Mutational analysis of an antibody Fv against a GST N-terminal domain-containing protein

An arginine on a helix of the target, a GST N-terminal domain-containing protein, is the most distinctive residue of this site, meeting acidic and aromatic side chains of the starting Fv. All structures are computed, and every effect on binding is judged from a predicted interface rather than measured.

Target sequence: MTVHADDLALYHHELCGFCMRVRSVMERLGLTMEMRDIRREPGHRQALIEDGGRGMVPCLLITSPDGTQTWLYESSDIIAYLVERFGTAGEAARG

Starting design: VH: QVQLVQSGAEVKKPGASVKVSCKASGYSFNTALMEWVRQAPRQGLEWMGEITPTSGVTRLNQKFKDRVTMTRDTSTSTVYMELSSLRSEDTAVYYCARDDYVRGFDYWGQGTLVTVSS VL: DIVMTQTPLSLSVTPGQPASISCRSSQSLLNRYGFTLLYWYLHKPGQPPQLLIYEVSNRFSGVPDRFSGSGSGTDFTLKISRVEAEDVGVYYCMQGLQLPYTFGGGTKVEIK

Numbering is sequential along each chain, not by an antibody scheme. Binder residues are marked VH or VL, and unmarked residues belong to the target. Each trial is compared with the reference, the best design so far.

Trial 1. VH T58K + VL Y33F + VL Y101W alters the starting design, where VH Thr58 has no steady contact, VL Tyr33 lies against Met20, Arg23, Ser24 and Glu27, and VL Tyr101 hydrogen-bonds to Arg28. Predicted engagement of the target intensifies, and the variant becomes the reference. VL Phe33 keeps the same packing, VL Trp101 grazes Arg28, and VH Lys58 stays unengaged, while VL Arg32 approaches the like-charged Arg23. These contacts do not explain the gain.

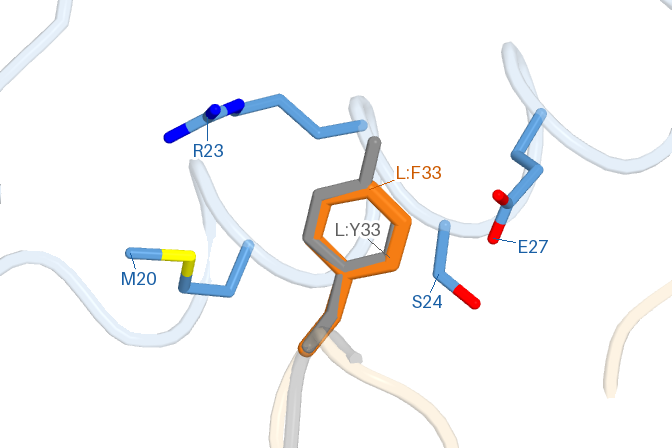
VL Y33F, with the old side chain in gray, the new in orange, and target Met20, Arg23, Ser24 and Glu27 in blue. These views use one predicted model apiece and draw its polar contacts as dashes; the description keeps to bonds found in a majority of the models.

Trial 2. VH V102E replaces a CDR-H3 valine that rests against Arg21. It is expected to weaken binding greatly, and no reliable pose emerges. Although glutamate could pair with arginine, this position may favor nonpolar contact with the arginine's hydrocarbon stem, where a carboxylate would be costly to desolvate.

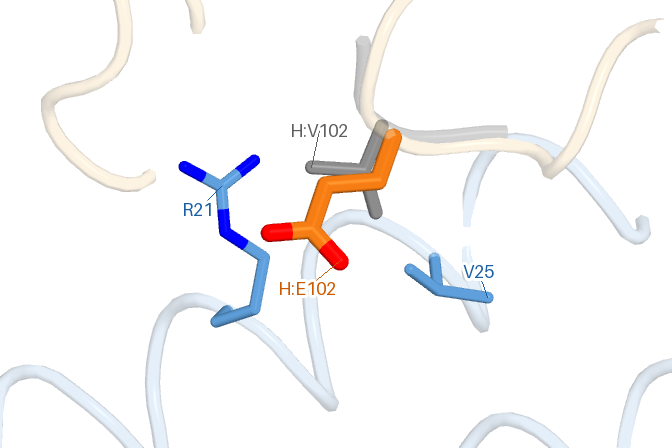
VH V102E with target Arg21 and Val25.

Trial 3. VH A32R + VH V102E changes a CDR-H1 alanine that brushes Val83 and the valine beside Arg21. The predicted verdict is a large loss. The Fv cannot be placed with confidence, as with VH V102E alone, so the added arginine evidently offers no rescue.

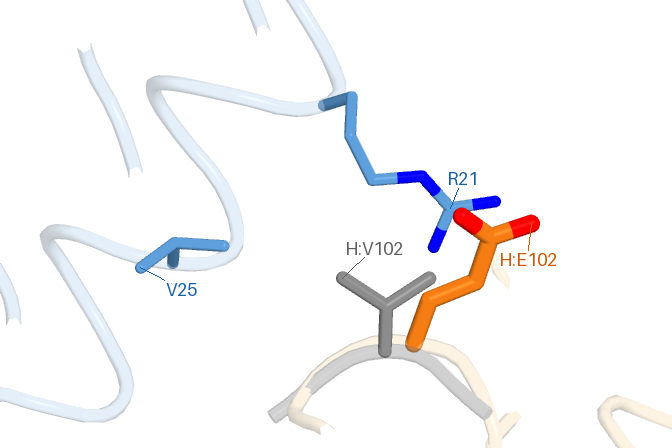
VH V102E beside target Arg21 and Val25.

Trial 4. VH Y101I + VH V102K + VL F33N replaces the tyrosine on Arg28, Leu29 and Val83, the valine on Arg21, and the phenylalanine on Met20, Arg23, Ser24 and Glu27. Much weaker binding is computed, with no dependable pose. Removing two rings and placing lysine near Arg21 could each contribute.

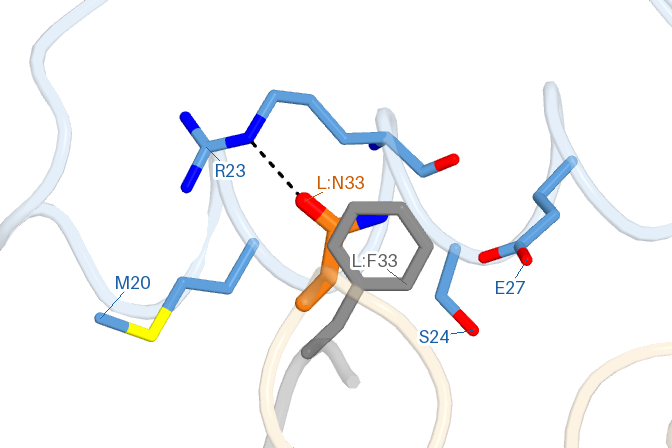
VL F33N with target Met20, Arg23, Ser24 and Glu27.

Trial 5. VH S28N + VL R32N changes a serine without steady contact and a CDR-L1 arginine that forms a salt bridge with Glu27 but sits near Arg23. Modelled engagement intensifies, and both mutations enter the reference. VL Asn32 hydrogen-bonds to Glu27, while VH Asn28 has no steady partner. Keeping a polar contact while relieving repulsion from Arg23 is a plausible reason, although neither mutation is tested alone.

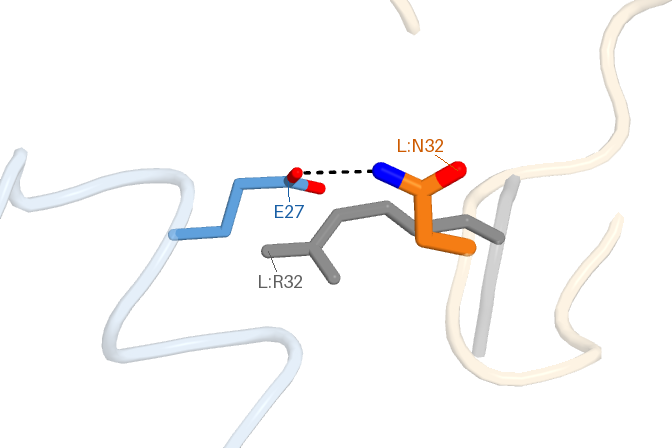
VL R32N with target Glu27.

Trial 6. VH V102E, now in the updated reference, again replaces the valine against Arg21. It is expected to weaken binding sharply. The pose is unresolved, suggesting that the preference for valine survives the changes of trial 5.

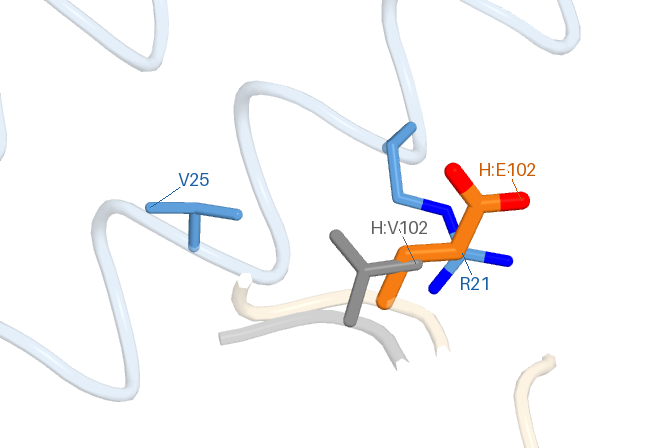
VH V102E near target Arg21 and Val25.

Trial 7. VL F33Y + VL W101Y restores two starting tyrosines, replacing the phenylalanine along the Met20 to Glu27 stretch and the tryptophan that now lies against Arg28. The computed verdict is a loss. VL Tyr33 keeps the same contacts, and VL Tyr101 regains its hydrogen bond to Arg28. Because VH Lys58 is retained, this supports the VL pair from trial 1, perhaps through more hydrophobic packing, without separating its members.

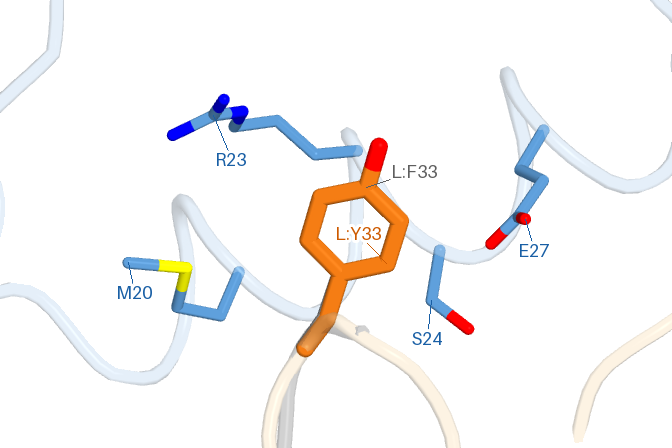
VL F33Y with target Met20, Arg23, Ser24 and Glu27.

Trial 8. VH N30R + VH T52L + VL N32R alters residues that touch Glu84, Gly87 and Glu27, respectively. Weaker binding is computed. VH Arg30 and VL Arg32 form salt bridges with Glu84 and Glu27, VH Leu52 stays on Gly87, and VH Val57 reaches Glu91. The salt bridges may not repay their desolvation, or leucine may fit poorly against Gly87.

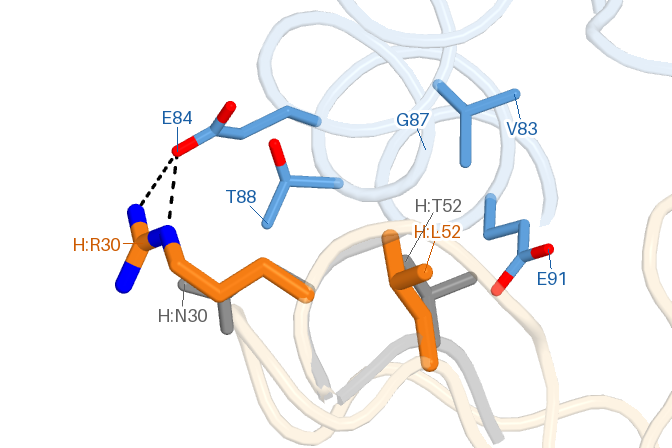
VH T52L + VH N30R with target Val83, Glu84, Gly87, Thr88 and Glu91.

Trial 9. VH G56I + VH V102D changes a CDR-H2 glycine without steady contact and the valine on Arg21. Predicted engagement wanes markedly, and no credible pose is found. Aspartate may share the drawback of glutamate, although replacing glycine could also strain CDR-H2.

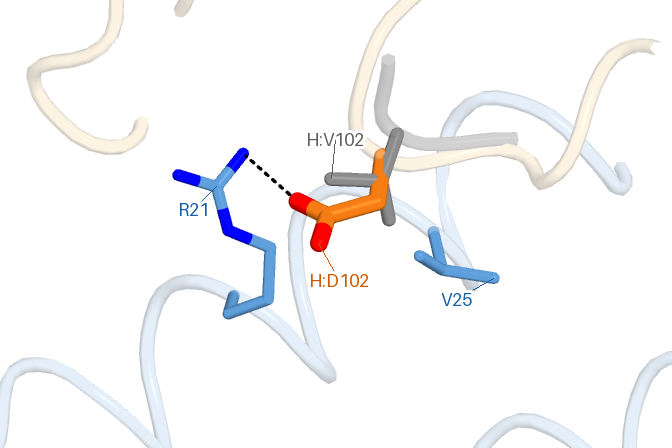
VH V102D with target Arg21 and Val25.

Trial 10. VH L33F + VH Y101H + VH V102E replaces a leucine that grazes Arg28, the tyrosine on Val25, Arg28, Leu29 and Val83, and the valine on Arg21. The combination is expected to weaken binding. In a shifted pose, VH Phe33 meets Arg28 and Leu29, VH His101 meets Val25 and Ile79, and VH Glu102 forms a salt bridge with Arg21. VH Thr31 also reaches Ala80, and VH Arg59 hydrogen-bonds to the Arg28 backbone. Glutamate can thus pair with Arg21, but the rearranged interface apparently does not make up for the original packing.

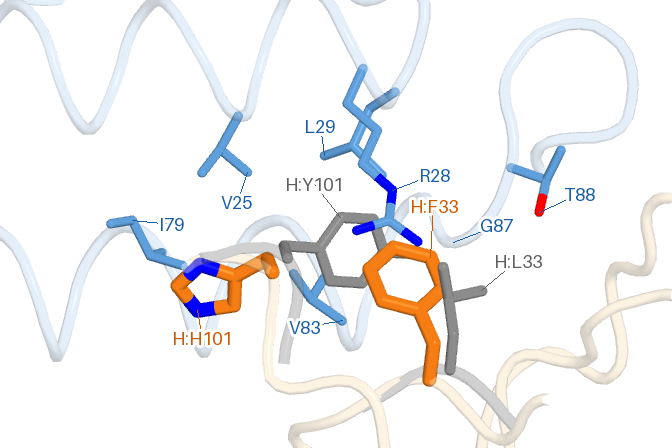
VH Y101H + VH L33F with target residues including Val25, Arg28, Leu29, Ile79 and Val83.

Trial 11. VH L33F alone enlarges the CDR-H1 leucine at the edge of Arg28. The predicted verdict is a large loss, with no trustworthy pose. The ring may lack room unless its neighbors change and the Fv moves, as in trial 10.

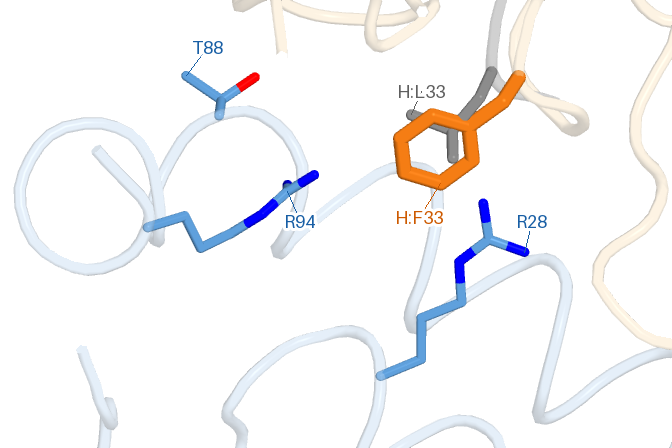
VH L33F with target Arg28, Thr88 and Arg94.

Trial 12. VH A32R alone replaces the alanine that lightly touches Val83. The computed result is weaker binding. The arginine makes only the same marginal contact, and the pose moves, suggesting that its bulk disturbs the fit without supplying a new interaction.

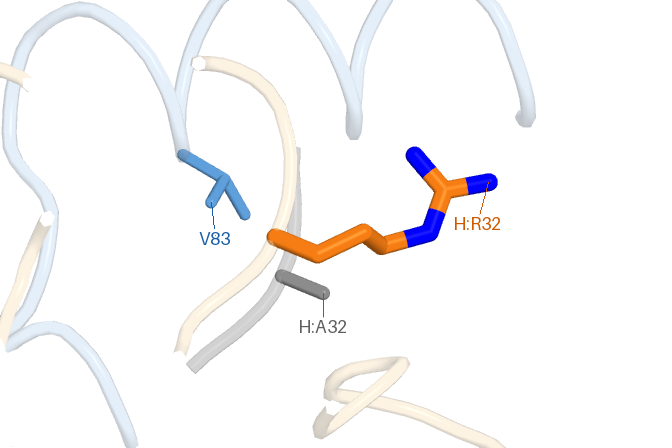
VH A32R with target Val83.

Trial 13. VH Y101F + VL F35V removes the hydroxyl of the tyrosine on Val25, Arg28, Leu29 and Val83, and the CDR-L1 ring covering Met20, Arg21 and Ser24. Modelled engagement falls steeply, leaving the placement of the Fv uncertain. Losing the ring is the larger chemical change, but either mutation could be responsible.

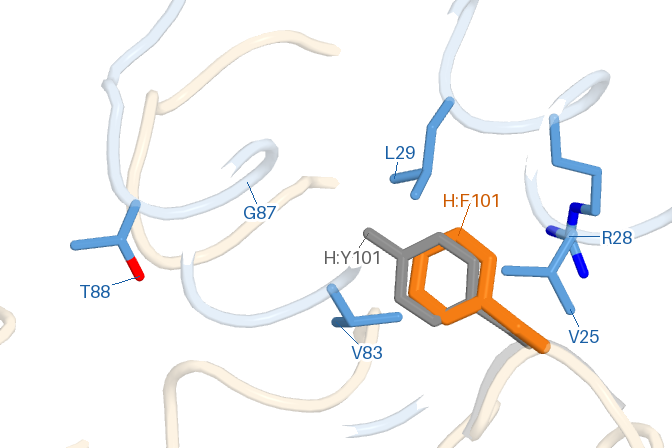
VH Y101F with target Val25, Arg28, Leu29, Val83, Gly87 and Thr88.

Trial 14. VH T52I replaces the CDR-H2 threonine lying against Gly87. It is expected to weaken binding greatly. Isoleucine still touches Gly87, and VH Arg59 gains contact with Glu91, so the contacts do not account for the loss. A small polar side chain may better suit the backbone of this loop, which would also fit the leucine of trial 8.

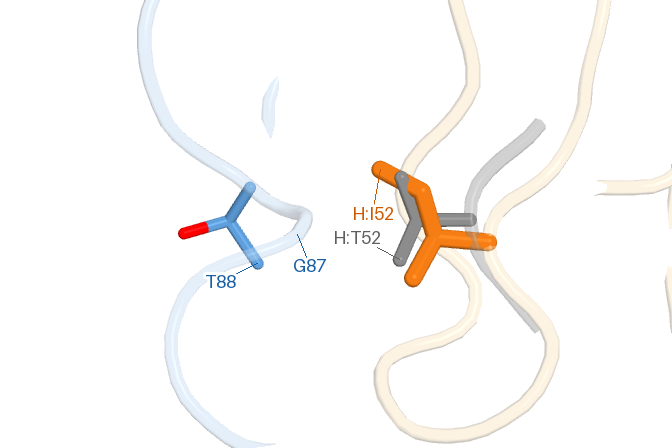
VH T52I with target Gly87 and Thr88.

Trial 15. VL F35Y adds a hydroxyl to the ring on Met20, Arg21 and Ser24. The modelled verdict is a loss. Tyrosine retains that packing and hydrogen-bonds to the Arg21 backbone. The bond may be worth less than the cost of burying a hydroxyl against the helix.

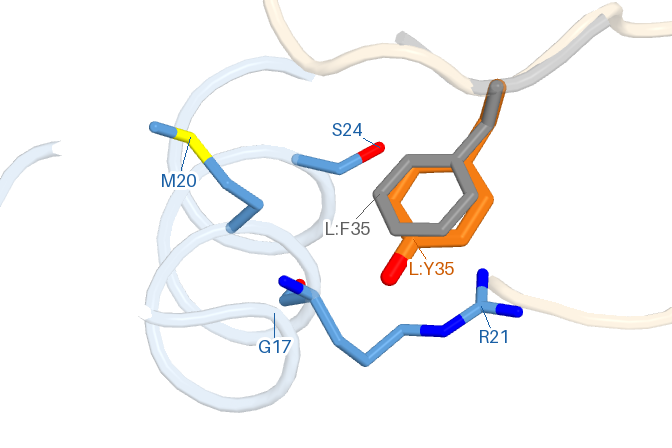
VL F35Y with target Gly17, Met20, Arg21 and Ser24.

Trial 16. VH S55N lengthens a CDR-H2 serine that only skims Gly87. Tighter binding is computed, and the mutation joins the reference. VH Asn55 hydrogen-bonds to the backbone of Phe86 and Thr88. Its amide, both donor and acceptor, probably reaches main-chain groups too distant for serine.

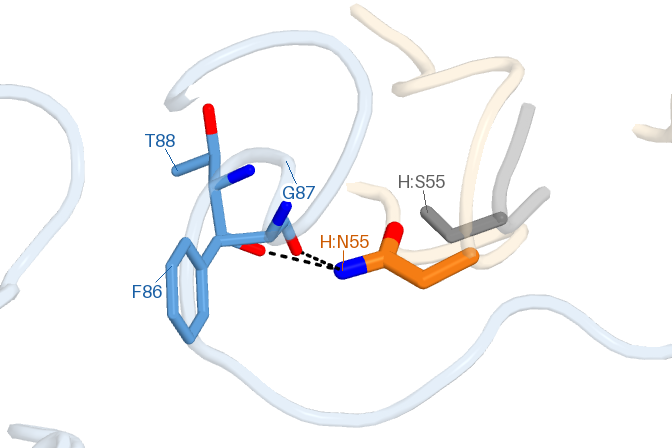
VH S55N with target Phe86, Gly87 and Thr88.

Trial 17. VH R59G + VL F35I removes an arginine near the like-charged Arg28 and the ring on Met20, Arg21 and Ser24. Predicted engagement wanes sharply. The Fv shifts: VL Ile35 touches only Met20, which VL Phe33 loses. VH Gly59 brushes Ala89 and Gly90, VH Leu33 and VH Glu50 meet Ala89, and VH Glu50 bonds to the Gly90 backbone. Lost helix packing may outweigh any relief of repulsion, although the glycine could itself be harmful.

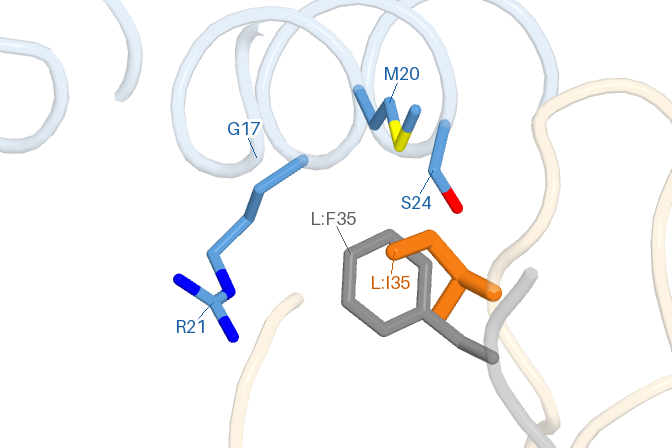
VL F35I with target Gly17, Met20, Arg21 and Ser24.

The best design is that of trial 16, carrying VH S28N + VH S55N + VH T58K + VL R32N + VL Y33F + VL Y101W. It is predicted to bind far better than the start, and its interface is modelled with moderate confidence. Here VH Asn28 hydrogen-bonds to Glu84 and VH Lys58 touches Ala93, although neither has a steady contact when introduced.

Final design: VH: QVQLVQSGAEVKKPGASVKVSCKASGYNFNTALMEWVRQAPRQGLEWMGEITPTNGVKRLNQKFKDRVTMTRDTSTSTVYMELSSLRSEDTAVYYCARDDYVRGFDYWGQGTLVTVSS VL: DIVMTQTPLSLSVTPGQPASISCRSSQSLLNNFGFTLLYWYLHKPGQPPQLLIYEVSNRFSGVPDRFSGSGSGTDFTLKISRVEAEDVGVYYCMQGLQLPWTFGGGTKVEIK

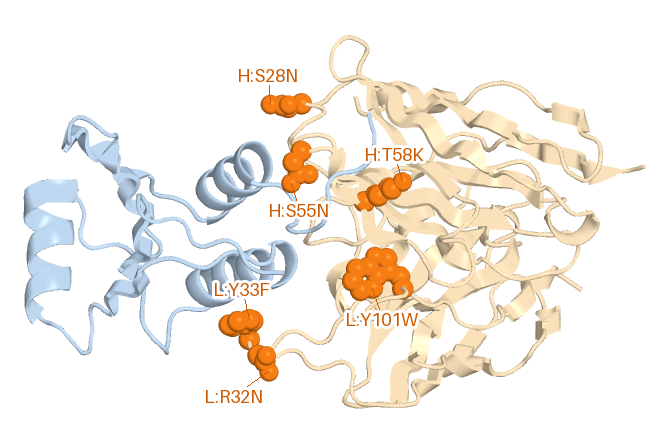
The final complex, with the target in pale blue, the binder in pale orange, and side chains that differ from the start as orange spheres.

The predictions favor a binder that surrounds Arg28 with carboxylates (VH Glu35, VH Glu50 and VH Asp99), pairs Arg21 with VL Glu55, and bonds to Ser24 through VL Asn31, although these positions are not varied. Along the helix, they favor largely nonpolar packing: phenylalanines at VL 33 and VL 35, valine at VH 102, and VH Tyr101 against Arg28, Leu29 and Val83, with a hydrogen bond to Thr88. VL Trp101 is supported only together with VL Phe33. Compact, neutral polar residues are preferred elsewhere, namely VH Thr52 and VH Asn55 at the Phe86 to Thr88 backbone and, less certainly, VL Asn32 at Glu27.

The predictions disfavor charge at VH 102, added bulk at VH 32, VH 33 and VH 52, and a hydroxyl at VL 35, where aliphatic replacements also fare poorly in combination. A new salt bridge or hydrogen bond does not by itself ensure better predicted binding, and appears most useful when the surrounding packing is preserved.